Reading an antibody interface on a YdhG-like protein, swap by swap

The target was a YdhG-like domain-containing protein from Arthrobacter, or possibly one domain of it. The binder was an antibody Fv, numbered sequentially along its heavy and light chains.

Target: MADTIDEYIGALDEGLKEAAAKARRVIDAGLPEAESRMWHGHPVWFLDGEPVALLKAYSKYVTFGLWKGQQIKDPSGKLEAGSRRMASVKLASEQYVDEQLFADWLRQARELEQES

Starting design: VH: DVQLQESGPSLVKPSQTLSLTCSVTGDSVTNGKWSWIRKFPGNRLEYMGYVNYEGNTFYNPSLKSRISITRDTSKNQYYLDLNSVTTEDTATYYCANGGGGYWGQGTLVTVSA VL: DIVLTQSPATLSVTPGNSVSLSCRASQSVKLALHWYQQKSHESPRLLIKAATTLLSGIPSRFSGSGSGTDFTLSINSVETEDFGMYFCQQSFRQPKTFGGGTKLEIK

The predicted pose of the binder on its target:
């Protein structure tokens, strides 16, 4: 069981490792005041005690999820709605990590937390 | 504009429950987080806890078994209950939004026999 | 808990001069450090969030800097309405904690 985000990402197969590492860097940049740590067996980013973003690896992809993803304006349509307020995108390789699009999603997620 | 206002008793006897209400206008208690903070004599501030948009709570471990924060979305209010108070709970109590941009005016609660 | 240590405890200044107030965290809080002003008989007023972001309506003579463990609130050309208590507060890790405050008073 990985104890750190670095260990978690380092244990992934090559293509997923690259995707997760790139996504991790984009999330860190988009949530510069966030506490990031392992939570429920995968990386989670917290703002002011509330979970905001996650990475979770599966056999064929890494999921980048946002707890309030359904409240994010996403003209690309790539965010897929999940349960409650969540939405996510699946990253099959690092080419799926759209840095500018994800930075905009994270900016909105950060603003949602700051407005409360 | 968002406004918060505390209400409740100014005097509570030891061992009783301190109960306060925060009335919110200009925003819904179903948005974001809604906090209680207190300021002790001597200017020490303590963050007590919050209730979030889903109704989930966080409580400062220093208060864990004594504190309860709840809300009534139909009245747009949220509440503090602090059980088993002692004179050391004497403080000015504030409600505030989670981001800290809006605070109530504060209410002094004295715990005295 | 993350301890925030503010210094100095009291800072005496003549209006028109500039000051800097220090807040040091016992461990990194990244940018999750906020500054409040509290005048006598008033509620705390948020001045700066996330170390450097000045809130709307706060005079531009206020500014914040720092990250990690060392943070500074600067007031250029202090005005008489600036006297009061200043608190830093971290929201990086629960429970949120406040510094002990710096009292800004007239010299």
């Amino acid at each position: 069981m990985a104890d750190t985000i670095d260990e978690y990402i380092g244990a992934l197969d090559e293509g997923l490792k690259e995707a997760a590492a790139k996504a991790r860097r984009v999330i860190d940049a988009g949530l510069p005041e966030a506490e990031s740590r392992m939570w429920h067996g995968h990386p989670v980013w917290f703002l002011d005690g509330e979970p905001v973003a996650l990475l979770k690896a599966y056999s064929k992809y890494v999921t980048f999820g946002l707890w309030k993803g359904q409240q994010i304006k996403d003209p690309s349509g790539k965010l897929e709605a999940g349960s409650r307020r969540m939405a996510s995108v699946k990253l099959a390789s690092e080419q799926y990590v759209d840095e500018q699009l994800f930075a905009d999603w994270l900016r909105q997620a950060r603003e949602l937390e700051q407005e409360s | 504009d968002v406004q918060l206002q505390e209400s409740g008793p100014s005097l509570v006897k030891p061992s009783q429950t301190l109960s306060l209400t925060c009335s919110v206008t200009g925003d819904s208690v179903t948005n974001g987080k809604w906090s209680w903070i207190r300021k002790f004599p001597g200017n020490r501030l303590e963050y007590m806890g919050y209730v979030n948009y889903e109704g989930n709570t966080f409580y400062n471990p220093s208060l864990k078994s004594r504190i309860s924060i709840t809300r009534d979305t139909s009245k747009n209010q949220y509440y503090l209950d602090l059980n088993s108070v002692t004179t050391e709970d004497t403080a000015t109590y504030y409600c505030a939004n989670g981001g800290g941009g809006y605070w109530g005016q504060g209410t002094l609660v004295t715990v005295s026999a | 808990d993350i301890v925030l240590t503010q210094s100095p405890a009291t800072l005496s200044v003549t209006p028109g001069n500039s000051v800097s107030l220090s807040c040091r965290a016992s461990q990194s809080v990244k940018l999750a450090l906020h500054w409040y002003q509290q005048k006598s008989h008033e509620s705390p007023r948020l001045l700066i969030k996330a170390a450097t972001t000045l809130l709307s309506g706060i005079p531009s003579r206020f500014s914040g800097s720092g990250s990690g463990t060392d943070f500074t609130l600067s007031i250029n050309s202090v005005e008489t309405e600036d006297f009061g208590m200043y608190f830093c507060q971290q929201s990086f890790r629960q429970p949120k904690t406040f510094g002990g405050g710096t009292k800004l008073e007239i010299k």

The site was largely acidic. It took in the target's Pro32 to Glu35, Asp48 to Glu50, and the end of the last helix, running into the terminal Ser116. Lys68, Arg84 and Arg85 added some positive charge from loops.

All structures and binding effects here were predicted by computation, not measured. Each mutant was built on, and compared with, the best design up to that point, called the working design.

Mutant 1 had tyrosine in place of heavy Gly32 and tyrosine in place of heavy Phe58. The predicted result was an improvement, and both swaps were kept. Gly32 had only grazed the target's Ser116, whereas the new ring lay against it. Heavy Lys33 and Asn97 gained hydrogen bonds to the Ser116 backbone while heavy Gly99 lost its own, and light Lys49 met the target's Gln114. Position 58 made no steady contact either way, so position 32 seemed the likelier cause, though this pair could not establish that.

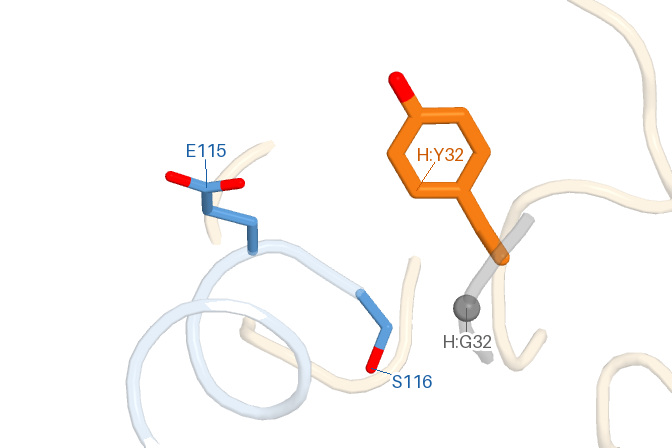
Tyrosine in place of heavy Gly32 beside the target's Glu115 and Ser116, with the old residue gray, the new one orange and the target's residues blue. Dashes in these pictures mark polar contacts in a single prediction; the text goes by what most predictions agree on, which may be fewer bonds.

Mutant 2 had phenylalanine in place of heavy Tyr53 and asparagine in place of light Ser91. Its modelled hold on the target was neither firmer nor looser, so the working design stood. Without its hydroxyl, the ring at 53 still touched the target's Lys68 but no longer Arg85. Asn91 added a hydrogen bond to the target's Asp48, while light Lys96 lost some contact with that residue. Gains and losses may have cancelled.

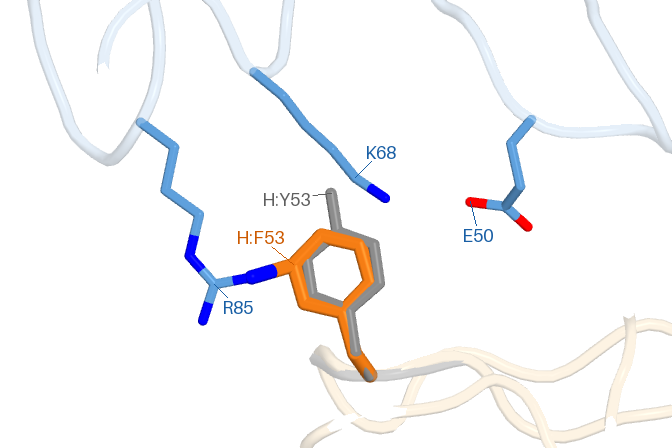
Phenylalanine in place of heavy Tyr53, with the target's Glu50, Lys68 and Arg85.

Mutant 3 had phenylalanine in place of both heavy Tyr32 and heavy Tyr50. It was predicted to engage the target less strongly than the working design did. Phe32 still rested on the target's Ser116, but Phe50 gave up the hydrogen bond to the target's Glu50 and hardly reached it. Heavy Lys33 gained a salt bridge to Glu50 and lost its backbone bond to Ser116. With two hydroxyls removed together, neither could be blamed alone.

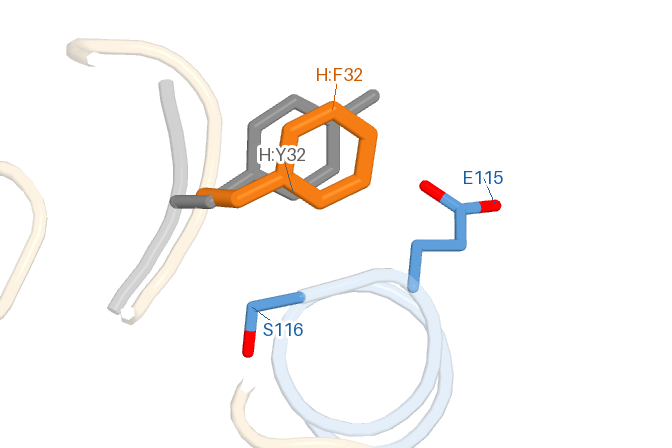
Phenylalanine in place of heavy Tyr32, with the target's Glu115 and Ser116.

Mutant 4 had arginine in place of heavy Gly99, and the prediction was a setback. Where glycine had only brushed the target, arginine lay along its Glu113, Gln114 and Ser116 and hydrogen-bonded to the Glu113 backbone. However, heavy Lys33 lost its backbone bond to Ser116, and light Lys49 left Gln114. The long side chain may have disturbed better contacts than it made.

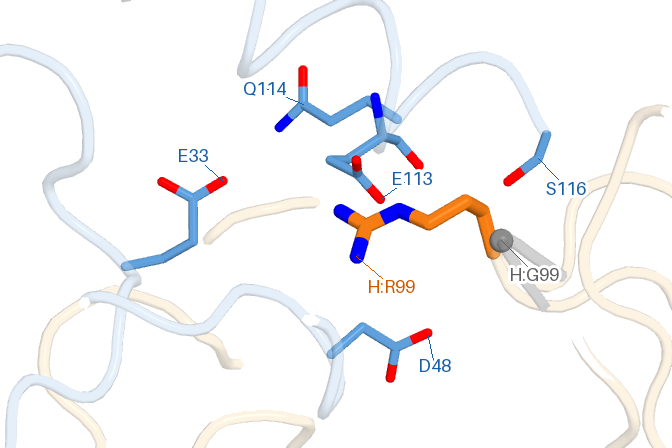
Arginine in place of heavy Gly99, with the target's Glu33, Asp48, Glu113, Gln114 and Ser116.

Mutant 5 had arginine in place of heavy Lys33. Its computed hold was firmer, and it became the working design. Arginine gave up lysine's bond to the target's Asp48 backbone but kept the Asp48 salt bridge, the Glu50 contact and the backbone bond to Ser116. It added a salt bridge and a hydrogen bond to Glu113, and further hydrogen bonding to Ser116. Its broad guanidinium group can serve several acceptors at once, which probably suited the space between the acidic loop and the helix end.

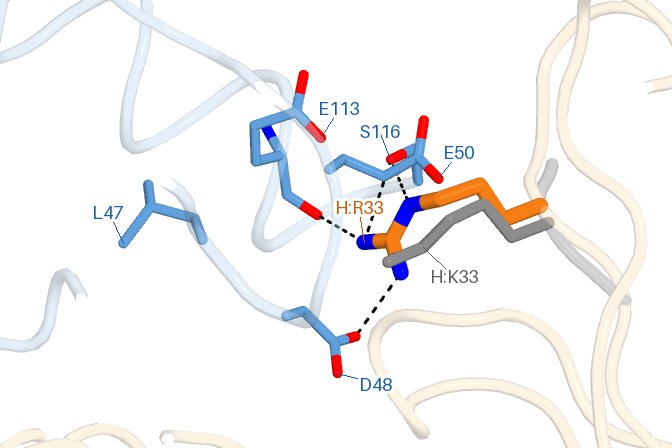
Arginine in place of heavy Lys33, with the target's Leu47, Asp48, Glu50, Glu113 and Ser116.

Mutant 6 had isoleucine in place of light Thr53. In the model it bound about as strongly as the working design, and it was not kept. Threonine had made no steady contact, and isoleucine only skimmed the target's Arg110 and Gln114, apparently too little to matter.

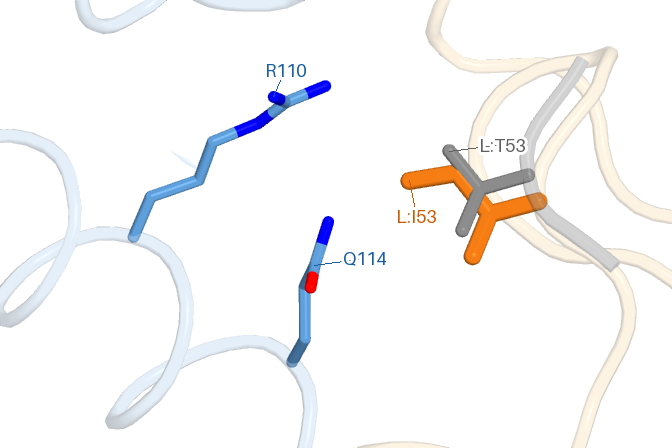
Isoleucine in place of light Thr53, with the target's Arg110 and Gln114.

Mutant 7 had phenylalanine in place of heavy Tyr32, this time alone. The computed outcome was a setback. Both rings sat against the target's Glu115 and Ser116, so the contacts did not explain it. The hydroxyl seemed to matter, and its loss could have contributed in mutant 3.

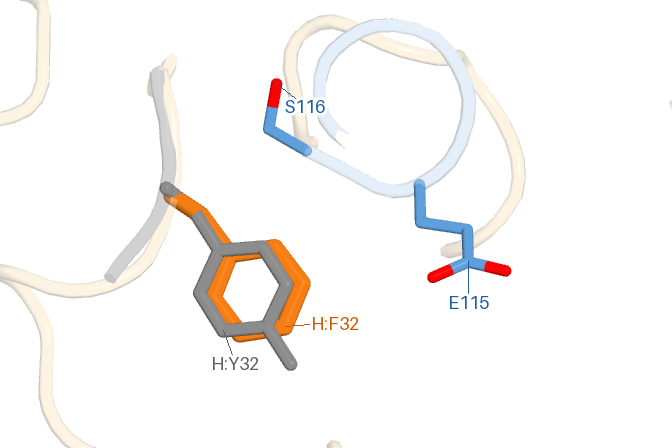
Phenylalanine in place of heavy Tyr32, beside the target's Glu115 and Ser116.

Mutant 8 had glycine back in place of heavy Tyr32, and its predicted hold was looser. Contact with the target's Glu115 vanished, and that with Ser116 became marginal. The backbone bond to Ser116 passed from heavy Arg33 to heavy Gly99, and light Lys49 left Gln114. This undid much of mutant 1's rearrangement with Tyr58 still present, suggesting that Tyr32 helped seat the target's tail.

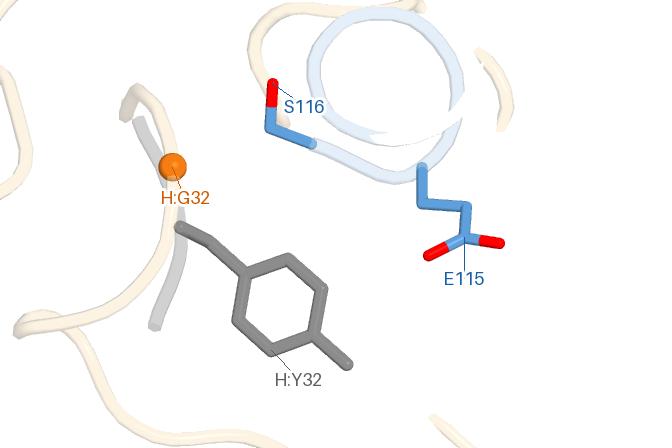
Glycine in place of heavy Tyr32, with the target's Glu115 and Ser116.

Mutant 9 had arginine in place of heavy Asn52. It was predicted to engage the target far less strongly than the working design did. Asparagine's hydrogen bond to the target's Glu50 became a salt bridge, but the Ser116 backbone bond again moved from heavy Arg33 to Gly99. Despite its suitable charge, a second arginine at Glu50 may have crowded or repelled Arg33.

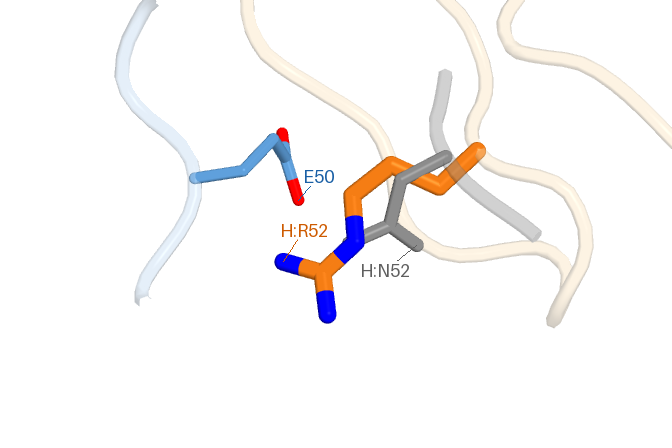
Arginine in place of heavy Asn52, with the target's Glu50.

Mutant 10 had glycine in place of light Arg93, a setback according to the prediction. The salt bridge to the target's Glu35 disappeared and nothing replaced it, which was the simplest explanation for the loss.

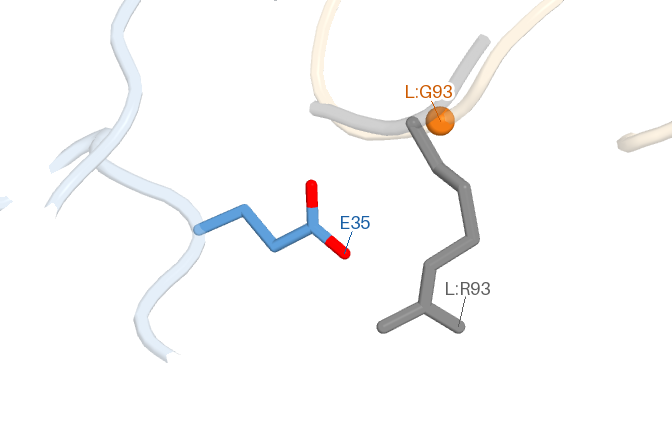
Glycine in place of light Arg93, with the target's Glu35.

Mutant 11 had histidine in place of heavy Arg33. Its modelled hold was looser. Histidine still touched the target's Glu50 and hydrogen-bonded to Glu113 and the Ser116 backbone, and heavy Thr30 gained a backbone bond to the target's Arg85. But the salt bridges to Asp48 and Glu113 were gone, probably because histidine is shorter and mostly uncharged.

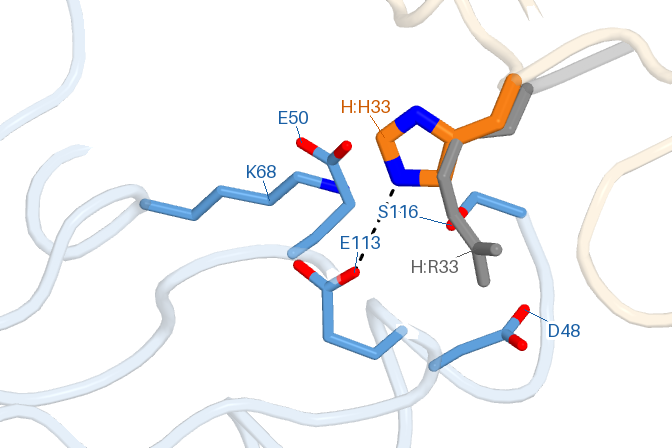
Histidine in place of heavy Arg33, with the target's Asp48, Glu50, Lys68, Glu113 and Ser116.

Mutant 12 had valine in place of heavy Tyr32 and serine in place of heavy Tyr53. Its computed binding was far weaker than the working design's. Valine reached the target's Ser116 but not Glu115, and serine exchanged the ring's contacts with Lys68 and Arg85 for a hydrogen bond to Arg85. Heavy Arg33 and Gly98 lost their backbone bonds to Ser116, while Gly99 gained one. Small side chains apparently could not stand in for the rings, though each swap's share was unknown.

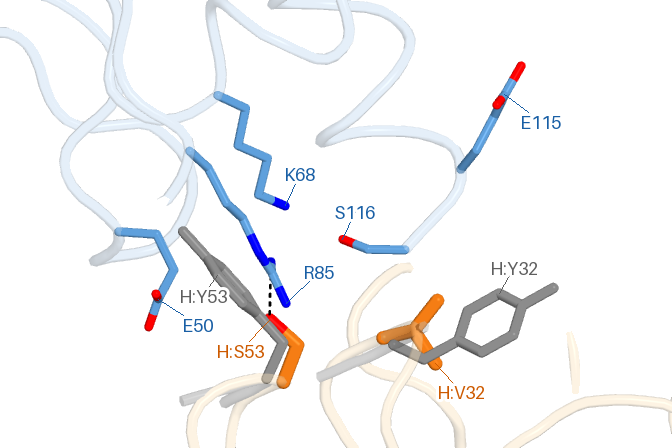
Valine in place of heavy Tyr32 and serine in place of heavy Tyr53, with the target's Glu50, Lys68, Arg85, Glu115 and Ser116.

Mutant 13 had valine in place of heavy Tyr50. The predicted result was an improvement, and the swap was carried forward. Tyrosine had touched and hydrogen-bonded to the target's Glu50, while valine made no steady contact, so the contacts did not account for the gain. Removing the ring may have given neighbors more room. Tyr50's hydrogen bond was evidently dispensable, which made it a doubtful explanation for mutant 3.

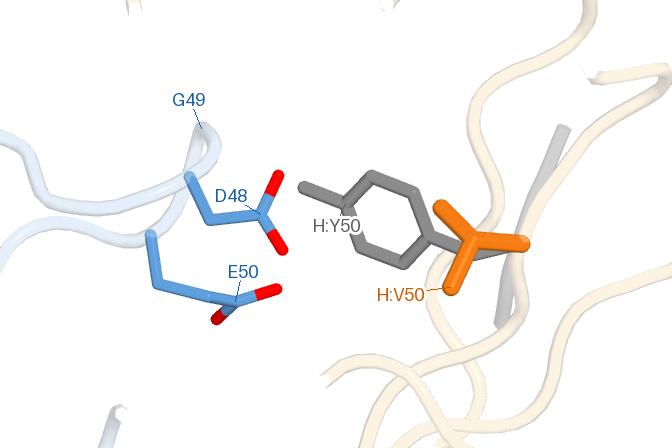
Valine in place of heavy Tyr50, with the target's Asp48, Gly49 and Glu50.

Mutant 14 had tyrosine in place of heavy Asn31 and lysine in place of heavy Asn97. Its computed hold was looser. Tyr31 found no steady partner, and Lys97 lost asparagine's bond to the target's Ser116 backbone while scarcely reaching Glu115. The backbone-to-backbone bonds from heavy Arg33 and Gly98 to Ser116 also went, although Arg33 bonded to that backbone in another way. Disruption around the tail was the likely cause, but neither swap was tested alone.

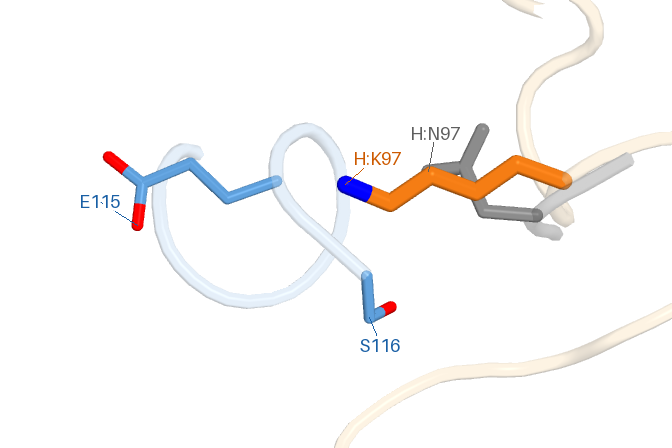
Lysine in place of heavy Asn97, with the target's Glu115 and Ser116.

Mutant 15 had tyrosine in place of light Phe92. It was predicted to bind about as strongly as the working design, which stayed unchanged. Either ring lay against the target's Ala34 and Glu35, and the added hydroxyl found no partner there.

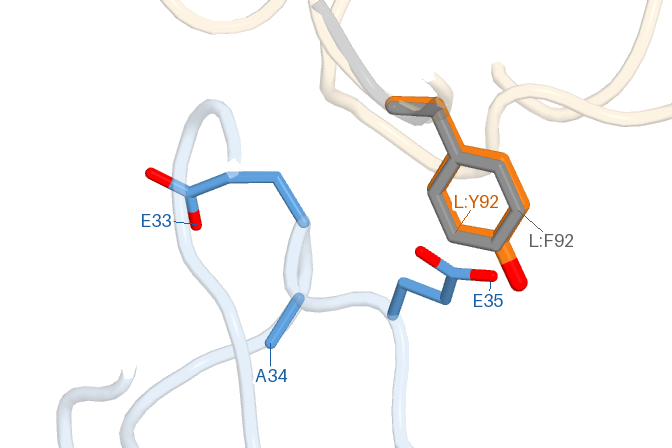
Tyrosine in place of light Phe92, with the target's Glu33, Ala34 and Glu35.

Mutant 16 had glycine in place of heavy Tyr32 and lysine in place of heavy Arg33, both as in the starting design. The modelled outcome was a setback. Lysine held the target's Asp48 and Glu50 but missed Glu113 and Ser116, and glycine only grazed Ser116. Heavy Asn97 lost its bond to Ser116 as Gly99 gained one, and light Lys49 left Gln114. This agreed with the single swaps in mutants 5 and 8.

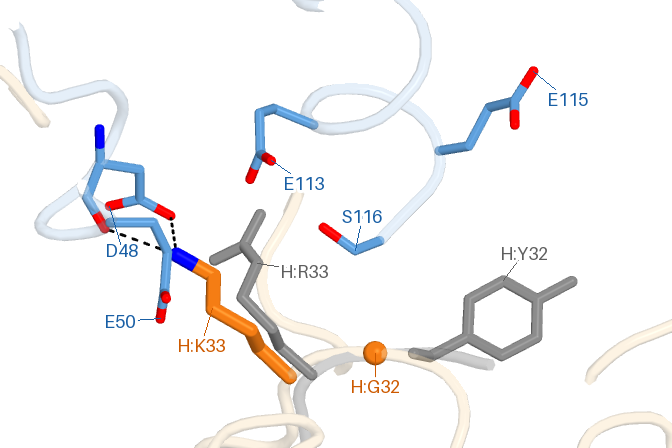
Glycine in place of heavy Tyr32 and lysine in place of heavy Arg33, with the target's Asp48, Glu50, Glu113, Glu115 and Ser116.

The best design overall was mutant 13, carrying heavy Tyr32, Arg33, Val50 and Tyr58 with the original light chain. It was predicted to bind far better than the start, with a confidently modelled interface.

Final design: VH: DVQLQESGPSLVKPSQTLSLTCSVTGDSVTNYRWSWIRKFPGNRLEYMGVVNYEGNTYYNPSLKSRISITRDTSKNQYYLDLNSVTTEDTATYYCANGGGGYWGQGTLVTVSA VL: DIVLTQSPATLSVTPGNSVSLSCRASQSVKLALHWYQQKSHESPRLLIKAATTLLSGIPSRFSGSGSGTDFTLSINSVETEDFGMYFCQQSFRQPKTFGGGTKLEIK

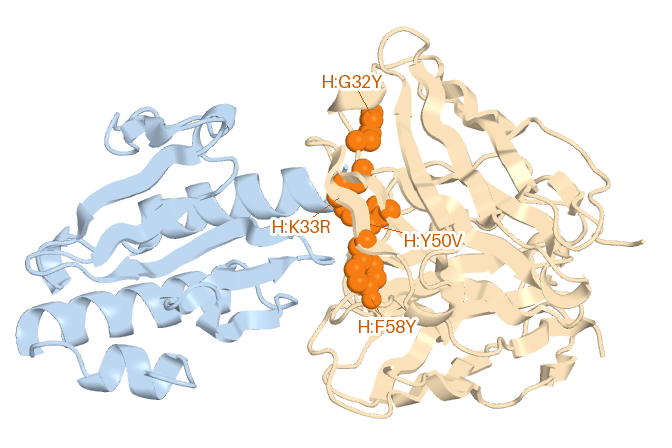
The final complex, with the target pale blue, the binder pale orange and the side chains that differ from the start as orange spheres.

The predictions favored a binder that tied the target's acidic loop to its tail. Arginine at heavy 33 did this best, pairing with Asp48 and hydrogen-bonding to Glu113 and Ser116. Tyrosine at heavy 32 beat phenylalanine and glycine, and heavy Asn97 and Gly98 held the Ser116 backbone. Near the target's Glu50, the models preferred small side chains, valine at heavy 50 and asparagine at heavy 52. The ring of heavy Tyr53 covered Lys68 and Arg85, although it was never changed alone.

On the light chain, the predictions favored a positive charge at 93 facing the target's Glu35 and accepted either phenylalanine or tyrosine at 92. Light Lys96, never varied, also paired with Asp48. The swaps to avoid were those that removed the salt bridges to Asp48 or Glu35, or that added arginine at heavy 52 or 99 simply because the site was acidic. Every mutant that broke the backbone-to-backbone bond between heavy 33 and the target's Ser116 was predicted to bind worse, whatever it gained elsewhere.